# Tuning a minibinder against an Aha1-like domain

The target is the Activator of Hsp90 ATPase homologue 1/2-like C-terminal domain-containing protein from Alphaproteobacteria.

Target sequence: MVEDIQSVIEIAAPRDQVWRAVTEPDLVGQWMGCLRFLPAPGHIFYLQPDRPRREADDVTDAIACRIEIVDRPRRISFSWGFPETPDTFVDIRLSNISGGTHVRLTHSGWDQFDDRETEHVRGGLGHAWHTVALPALRAVAERLA

Starting binder: NKAKKRRFLIMLKSAAFFTLYLLGQEFFGDNGIDFDFSAEELSEVTLEFILKVEGETLVKIIYDDDDVTIYYNEDNEHDEEIVDILREFFSH

Structure prediction before any mutation:
């Protein structure tokens, strides 16, 4: 049984400011390497880490992500399309707390894969979300005026 | 079987690609320092990931049938934190 990735961080910024960091294309690009990001249900954006391809707007081998939910200012979710495999799903929820914003990231859909090697990839990606991506999001959100 | 192994390698390549990009952007790109990375399938069971900073290899990772080797140059002015994060990412 493969559990969802869940990661939580607290950001010292108002929720509307954090919402900008997870929805405005130029801000999202600072903590996720993406092309064509727009916060609109049904829109497809791409995670393209290969710099020459990113500079050429080339989505070959990129992770295709479709925006599923945009519920301003508290929730954005999108699919995560590994090449040639069923989609997983990322959900980011924002709630007000004293002194800032609580952010919960859930990456789900791993139960579609019933093998040990997929559980390893889930674990590694969970580590990347927690130790790299969410701290970067915090830095982006907190440096907004 | 072979189909499951192939799917695992594709997913691992994509996840590692995401992690390497985030590290490069955070540590170098945000400071105006040029970086590139690559991910290559050296065989049906072997992946190679390379992070370069200003044209020089900072880190090379070889994933070979569940074995992981990380190469880095001690002479580079690089944050030990990047190597530690990568070790955690590829550990079981």
């Amino acid at each position: 049984m493969v559990e969802d990735i869940q990661s939580v961080i607290e950001i010292a910024a108002p929720r509307d400011q954090v919402w900008r960091a997870v929805t405005e294309p130029d801000l999202v690009g600072q903590w996720m390497g993406c092309l064509r990001f727009l916060p609109a249900p049904g829109h497809i954006f791409y995670l393209q880490p290969d710099r020459p391809r990113r500079e050429a707007d080339d989505v070959t081998d990129a992770i295709a992500c479709r925006i599923e939910i945009v519920d301003r200012p508290r929730r954005i979710s999108f699919s995560w399309g590994f090449p040639e495999t069923p989609d997983t799903f990322v959900d980011i929820r924002l709630s007000n707390i004293s002194g800032g914003t609580h952010v919960r990231l859930t990456h789900s859909g791993w139960d579609q894969f019933d093998d040990r090697e997929t559980e390893h990839v889930r674990g590694g990606l969970g580590h990347a979300w927690h130790t790299v991506a969410l701290p970067a999001l915090r830095a982006v959100a907190e440096r907004l005026a | 079987n072979k189909a499951k192994k192939r799917r695992f390698l594709i997913m691992l390549k994509s996840a590692a690609f995401f992690t390497l990009y985030l590290l490069g952007q955070e540590f170098f790109g945000d400071n105006g320092i040029d970086f590139d990375f690559s991910a290559e399938e050296l065989s049906e069971v072997t992946l190679e990931f390379i992070l370069k900073v200003e044209g020089e290899t900072l880190v090379k990772i070889i994933y070979d049938d569940d074995d992981v080797t990380i190469y880095y140059n001690e002479d580079n002015e690089h944050d030990e934190e990047i190597v530690d994060i990568l070790r955690e990412f590829f550990s079981h």

Every structure here is predicted, and every change in binding is a computational model's judgement rather than a measurement.

## Trial 1: F18→W

What happens when F18→W enlarges an aromatic ring in helix 1 of the starting binder, our first reference?

Result: The modelled interaction gets much stronger. Tryptophan keeps the phenylalanine's contacts with the target's L47, W80, L125 and W129, and adds a hydrogen bond to the backbone of target M32. The indole probably suits this hydrophobic pocket because it offers both more surface and an NH donor. Nearby, binder A15 and L22 pick up contacts, although binder D36 loses its salt bridge to target R51. This variant becomes the reference.

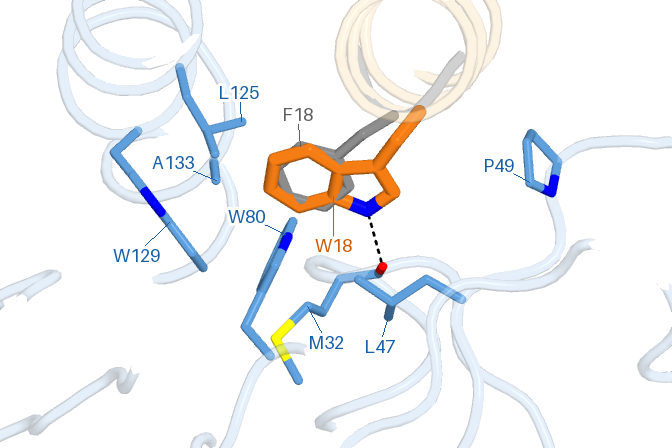
F18→W, with the old side chain in gray, the new one in orange, and target residues including M32, L47, W80 and W129 in blue. Dashes in these pictures mark polar contacts in a single prediction; only those that persist from model to model count as bonds in the text.

## Trial 2: M11→Y and Y21→W

How does the binder respond to two more enlargements in helix 1, M11→Y and Y21→W?

Result: Computed binding drops sharply. Y11 reaches new target partners and hydrogen-bonds to T88 and H107, but gives up the methionine's contacts with F82 and T85. Binder R7 also loses target T85, F113 and its salt bridge to D115. W21 keeps the tyrosine's partners and adds target M32. A rigid ring at position 11 may disturb a patch that flexible methionine fits, though neither mutation is tested alone. The reference stays.

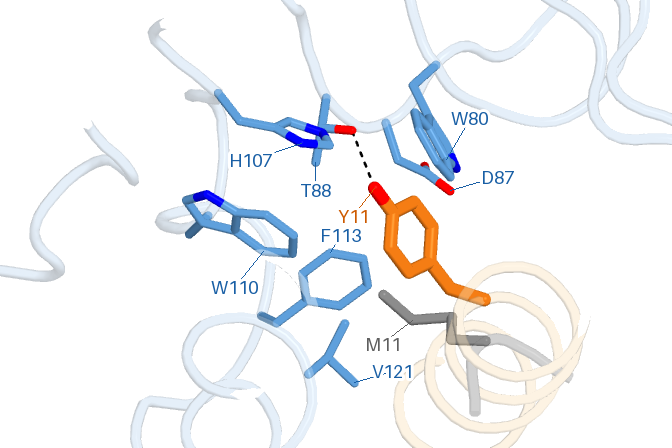
M11→Y among target residues including W80, T88, H107 and F113.

## Trial 3: F8→A and S14→H

What if helix 1 loses one ring and gains another, through F8→A and S14→H?

Result: Computed binding goes up. Serine touches only the target's I63 and F82, whereas histidine also reaches P83 and hydrogen-bonds to both the side chain and backbone of D61. Alanine at position 8 keeps target E117 but lets go of V121, which binder L12 now touches. The new hydrogen bonds are a plausible cause, but the two effects cannot be separated. Both mutations enter the reference.

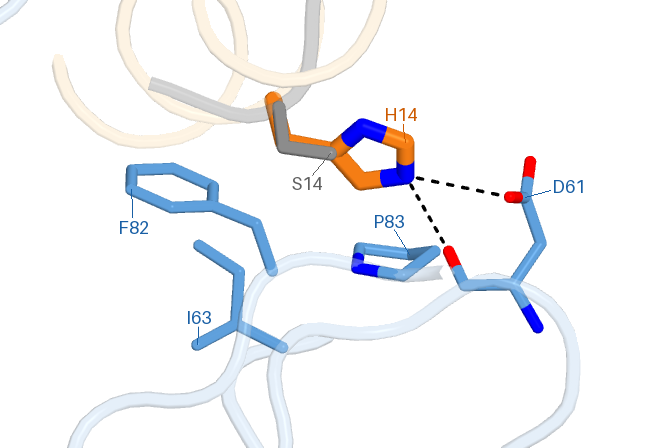
S14→H beside the target's D61, I63, F82 and P83.

## Trial 4: T57→V

Does T57→V, swapping a hydroxyl for a methyl in the binder's strand 3, make a difference?

Result: The modelled interaction is about the same. Neither of these similarly shaped residues makes lasting contact with the target, which probably explains the indifference. The reference keeps T57.

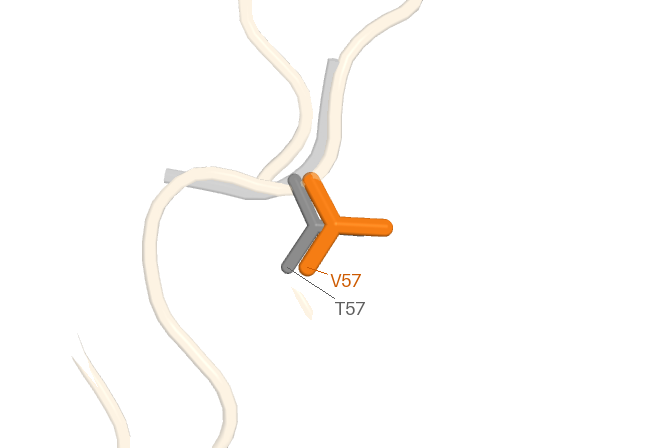
T57→V, with no target residue near enough to draw.

## Trial 5: L9→F

What does L9→F do by adding an aromatic ring to helix 1?

Result: Computed binding holds steady. Although this helix carries much of the interface, neither leucine nor phenylalanine at position 9 consistently reaches the target, so the extra surface seems to go unused. The mutation is dropped.

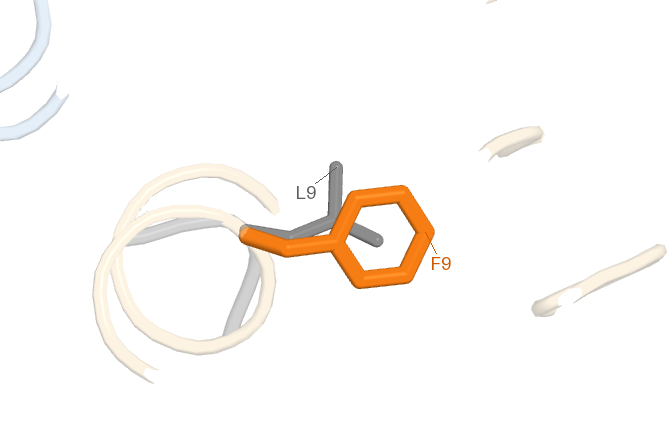
L9→F, with no target residue within drawing range.

## Trial 6: F37→V

And if F37→V removes a ring from the binder's strand 1?

Result: The modelled interaction gets stronger. Phenylalanine has no stable target partner here, while valine rests against target P49. Next door, binder D36 regains its salt bridge to target R51. Branched at the beta carbon, valine suits strands and may let this one settle against the target's loop. The reference now includes V37.

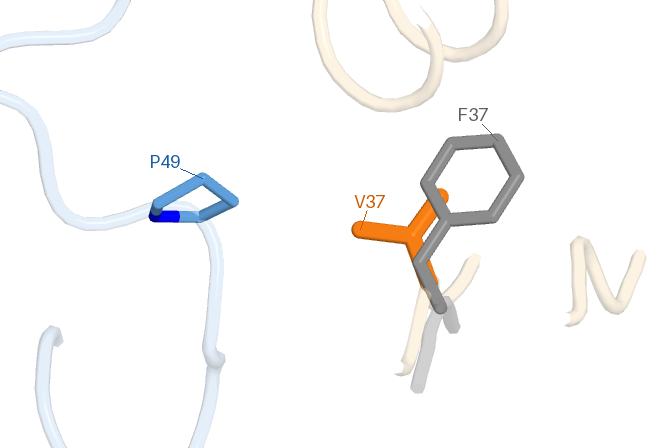
F37→V next to the target's P49.

## Trial 7: F89→N

What follows when F89→N puts a small amide in the binder's helix 2?

Result: The modelled interaction gets weaker. Phenylalanine lies against the target's G124 and A128, small helix residues that leave room for a broad ring. Asparagine only grazes target H127, A128, T131 and V132, and binder L12 loses its contact with target V121. Lost nonpolar packing is the likely cost, and F89 stays in the reference.

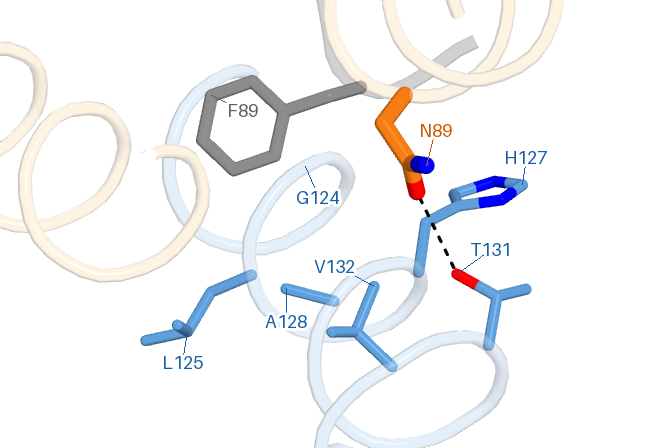
F89→N near target residues including G124, H127, A128 and V132.

## Trial 8: H14→Y

Back in helix 1, how does H14→Y fare, trading one polar ring for another?

Result: There is little change in computed binding. Tyrosine keeps the packing with target D61, I63, F82 and P83 and still hydrogen-bonds to the D61 side chain. The bond to that residue's backbone goes, as do binder K13's salt bridge to it and binder I10's contact with target P83. A ring that can donate a hydrogen bond appears to be enough. The reference retains H14.

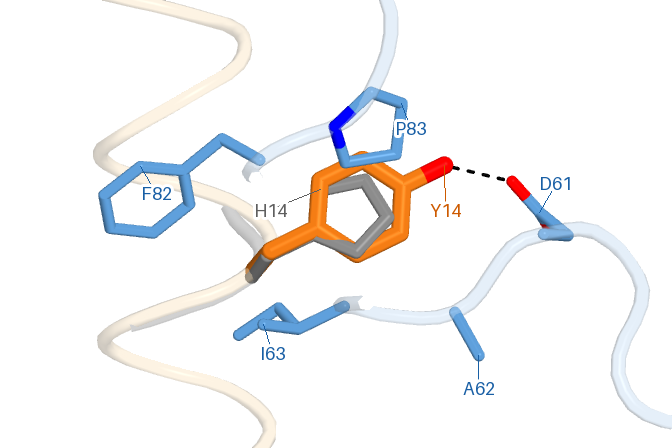
H14→Y with the target's D61, A62, I63, F82 and P83.

## Trial 9: F17→I

What is the effect of F17→I, an aromatic-to-aliphatic mutation in helix 1?

Result: Computed binding stays level. Phenylalanine touches the target's P49 and D50, and isoleucine only P49, suggesting that the D50 contact contributes little. The reference is unchanged.

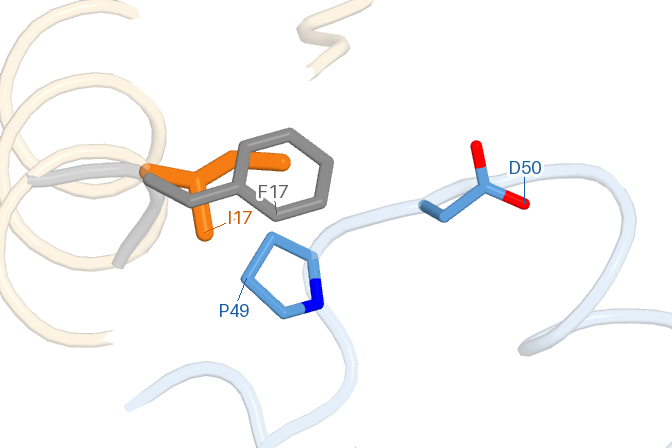
F17→I beside the target's P49 and D50.

## Trial 10: F17→Y

What if that ring instead gains a hydroxyl, through F17→Y?

Result: The modelled interaction hardly shifts. Tyrosine keeps the existing packing and adds a hydrogen bond to target D50. That bond may merely replace ones both groups could make with water, leaving little net gain. F17 remains.

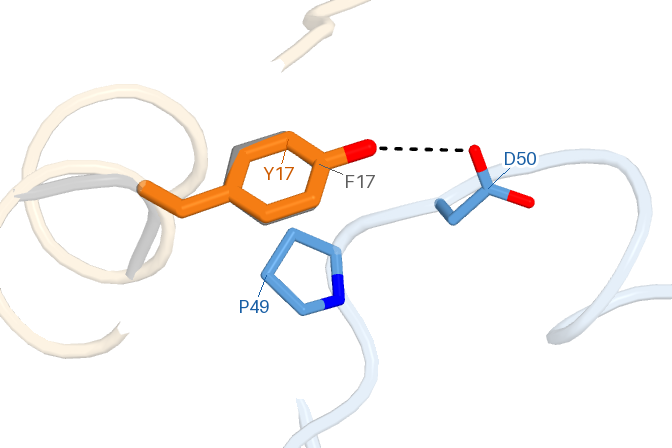
F17→Y with the target's P49 and D50.

## Trial 11: E88→Q

Does it matter if E88→Q removes a negative charge from helix 2?

Result: Computed binding is essentially unchanged. Glutamate and glutamine have nearly the same shape, and both lean on target H127, so this contact does not seem to depend on charge. The reference keeps E88.

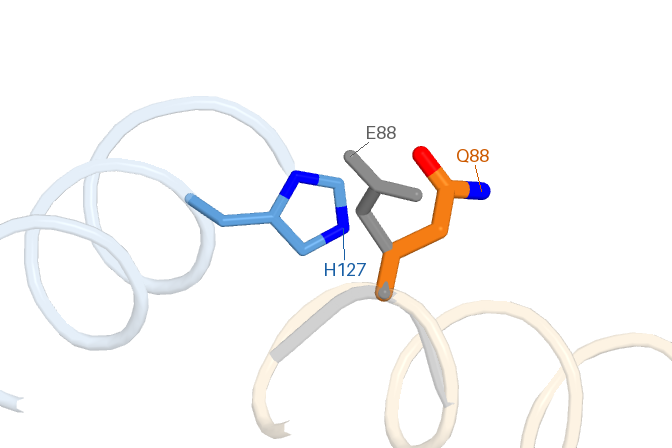
E88→Q next to the target's H127.

## Trial 12: K5→L

What about K5→L, which removes a positive charge near the start of helix 1?

Result: The modelled interaction stays about as strong. Lysine touches target E117 in the reference, while leucine finds no regular partner. The lost contact is apparently a minor one. The mutation is not carried forward.

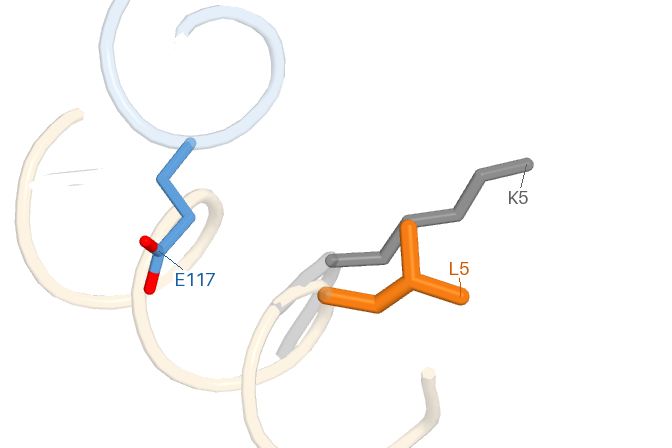
K5→L near the target's E117.

## Trial 13: K4→R and F17→N

How do K4→R and F17→N act together in helix 1?

Result: Computed binding barely moves. Arginine preserves the lysine's salt bridge to target D114 but not its contact with D115. Asparagine, like isoleucine before it, keeps target P49 and loses D50. Both positions look tolerant, although opposing effects could be cancelling. Neither mutation is kept.

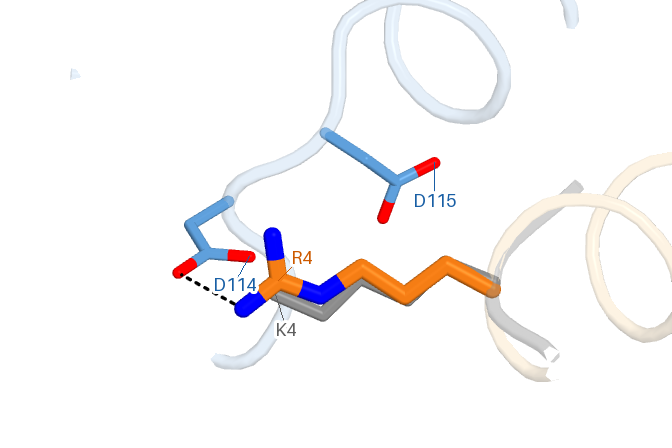
K4→R beside the target's D114 and D115.

## Trial 14: A8→M and I10→H

What comes of pairing A8→M with I10→H in the same helix?

Result: The modelled interaction is much as before. Methionine adds target H120 to the alanine's contact with E117. Histidine touches target P83, as isoleucine does, and also hydrogen-bonds to its backbone. Around them, binder R7 gains a salt bridge to target E117 but leaves T85, and the contacts of binder K4 and K5 change. Gains and losses may balance, and the reference stands.

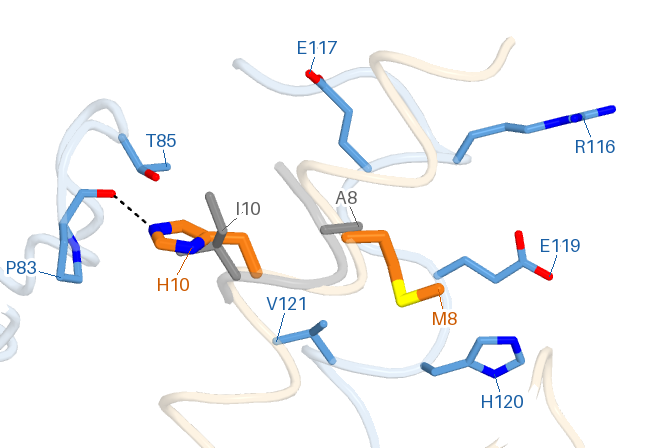
A8→M and I10→H with target residues including P83, T85, E117 and H120.

## Trial 15: F35→V

What does F35→V do in the binder's strand 1?

Result: Computed binding remains about equal. Either residue makes a backbone hydrogen bond to target R51. Because that link uses the main chain, the ring is probably dispensable. The reference still carries F35.

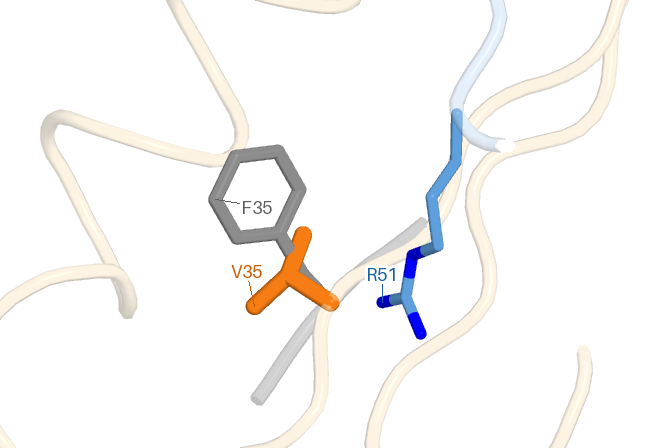
F35→V beside the target's R51.

## Trial 16: F35→V and E88→I

What if F35→V is combined with E88→I in helix 2?

Result: No appreciable change appears in the modelled interaction. The backbone bond to target R51 persists, and isoleucine meets target H127 as glutamate does. Position 88 thus seems to accept charged, neutral polar and hydrophobic side chains. Neither mutation is adopted.

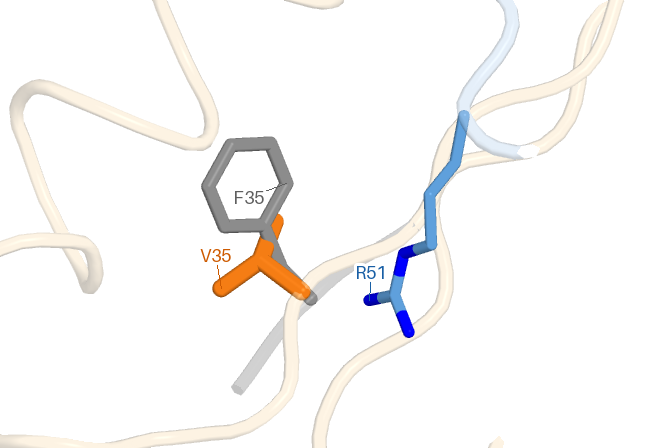
F35→V, one mutation of the pair, with the target's R51.

## What this target wants from a binder

The best design is the reference from trial 6, carrying F8→A, S14→H, F18→W and F37→V. Its interface is confidently predicted, and its computed binding is far stronger than the starting binder's.

Final binder: NKAKKRRALIMLKHAAFWTLYLLGQEFFGDNGIDFDVSAEELSEVTLEFILKVEGETLVKIIYDDDDVTIYYNEDNEHDEEIVDILREFFSH

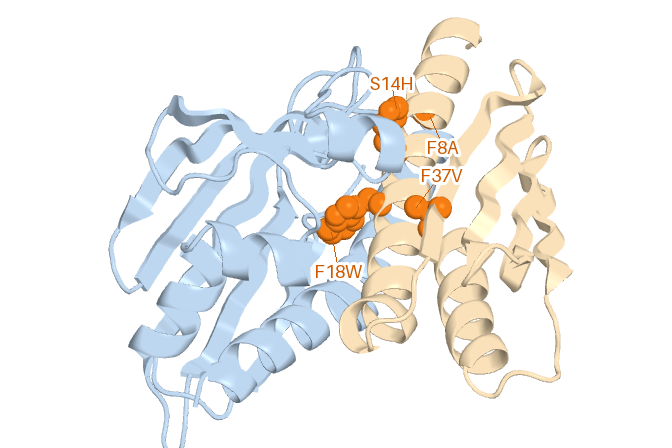
The final complex, with the target in pale blue, the binder in pale orange, and side chains that differ from the start as orange spheres.

The predictions favor an interface carried by the binder's helix 1. Their clearest preference is for tryptophan at position 18, filling the target's L47, W80, L125 and W129 pocket while bonding to the M32 backbone. At position 14, a hydrogen-bonding ring, histidine or tyrosine, suits target D61. Methionine at 11 with tyrosine at 21 is strongly preferred to the bulkier pair tried.

On the flanks, the predictions favor valine over phenylalanine at position 37, against target P49, and phenylalanine over asparagine at 89, across target G124 and A128. Binder positions 5, 9, 17, 35, 57 and 88 tolerate the mutations tried, as do 4, 8 and 10 in paired trials.

The changes to avoid, by these predictions, are enlarging positions 11 and 21 together and replacing the ring at 89 with a small polar group. An added hydrogen bond is no guarantee of stronger computed binding, so weigh each one against the packing and neighboring contacts that change with it.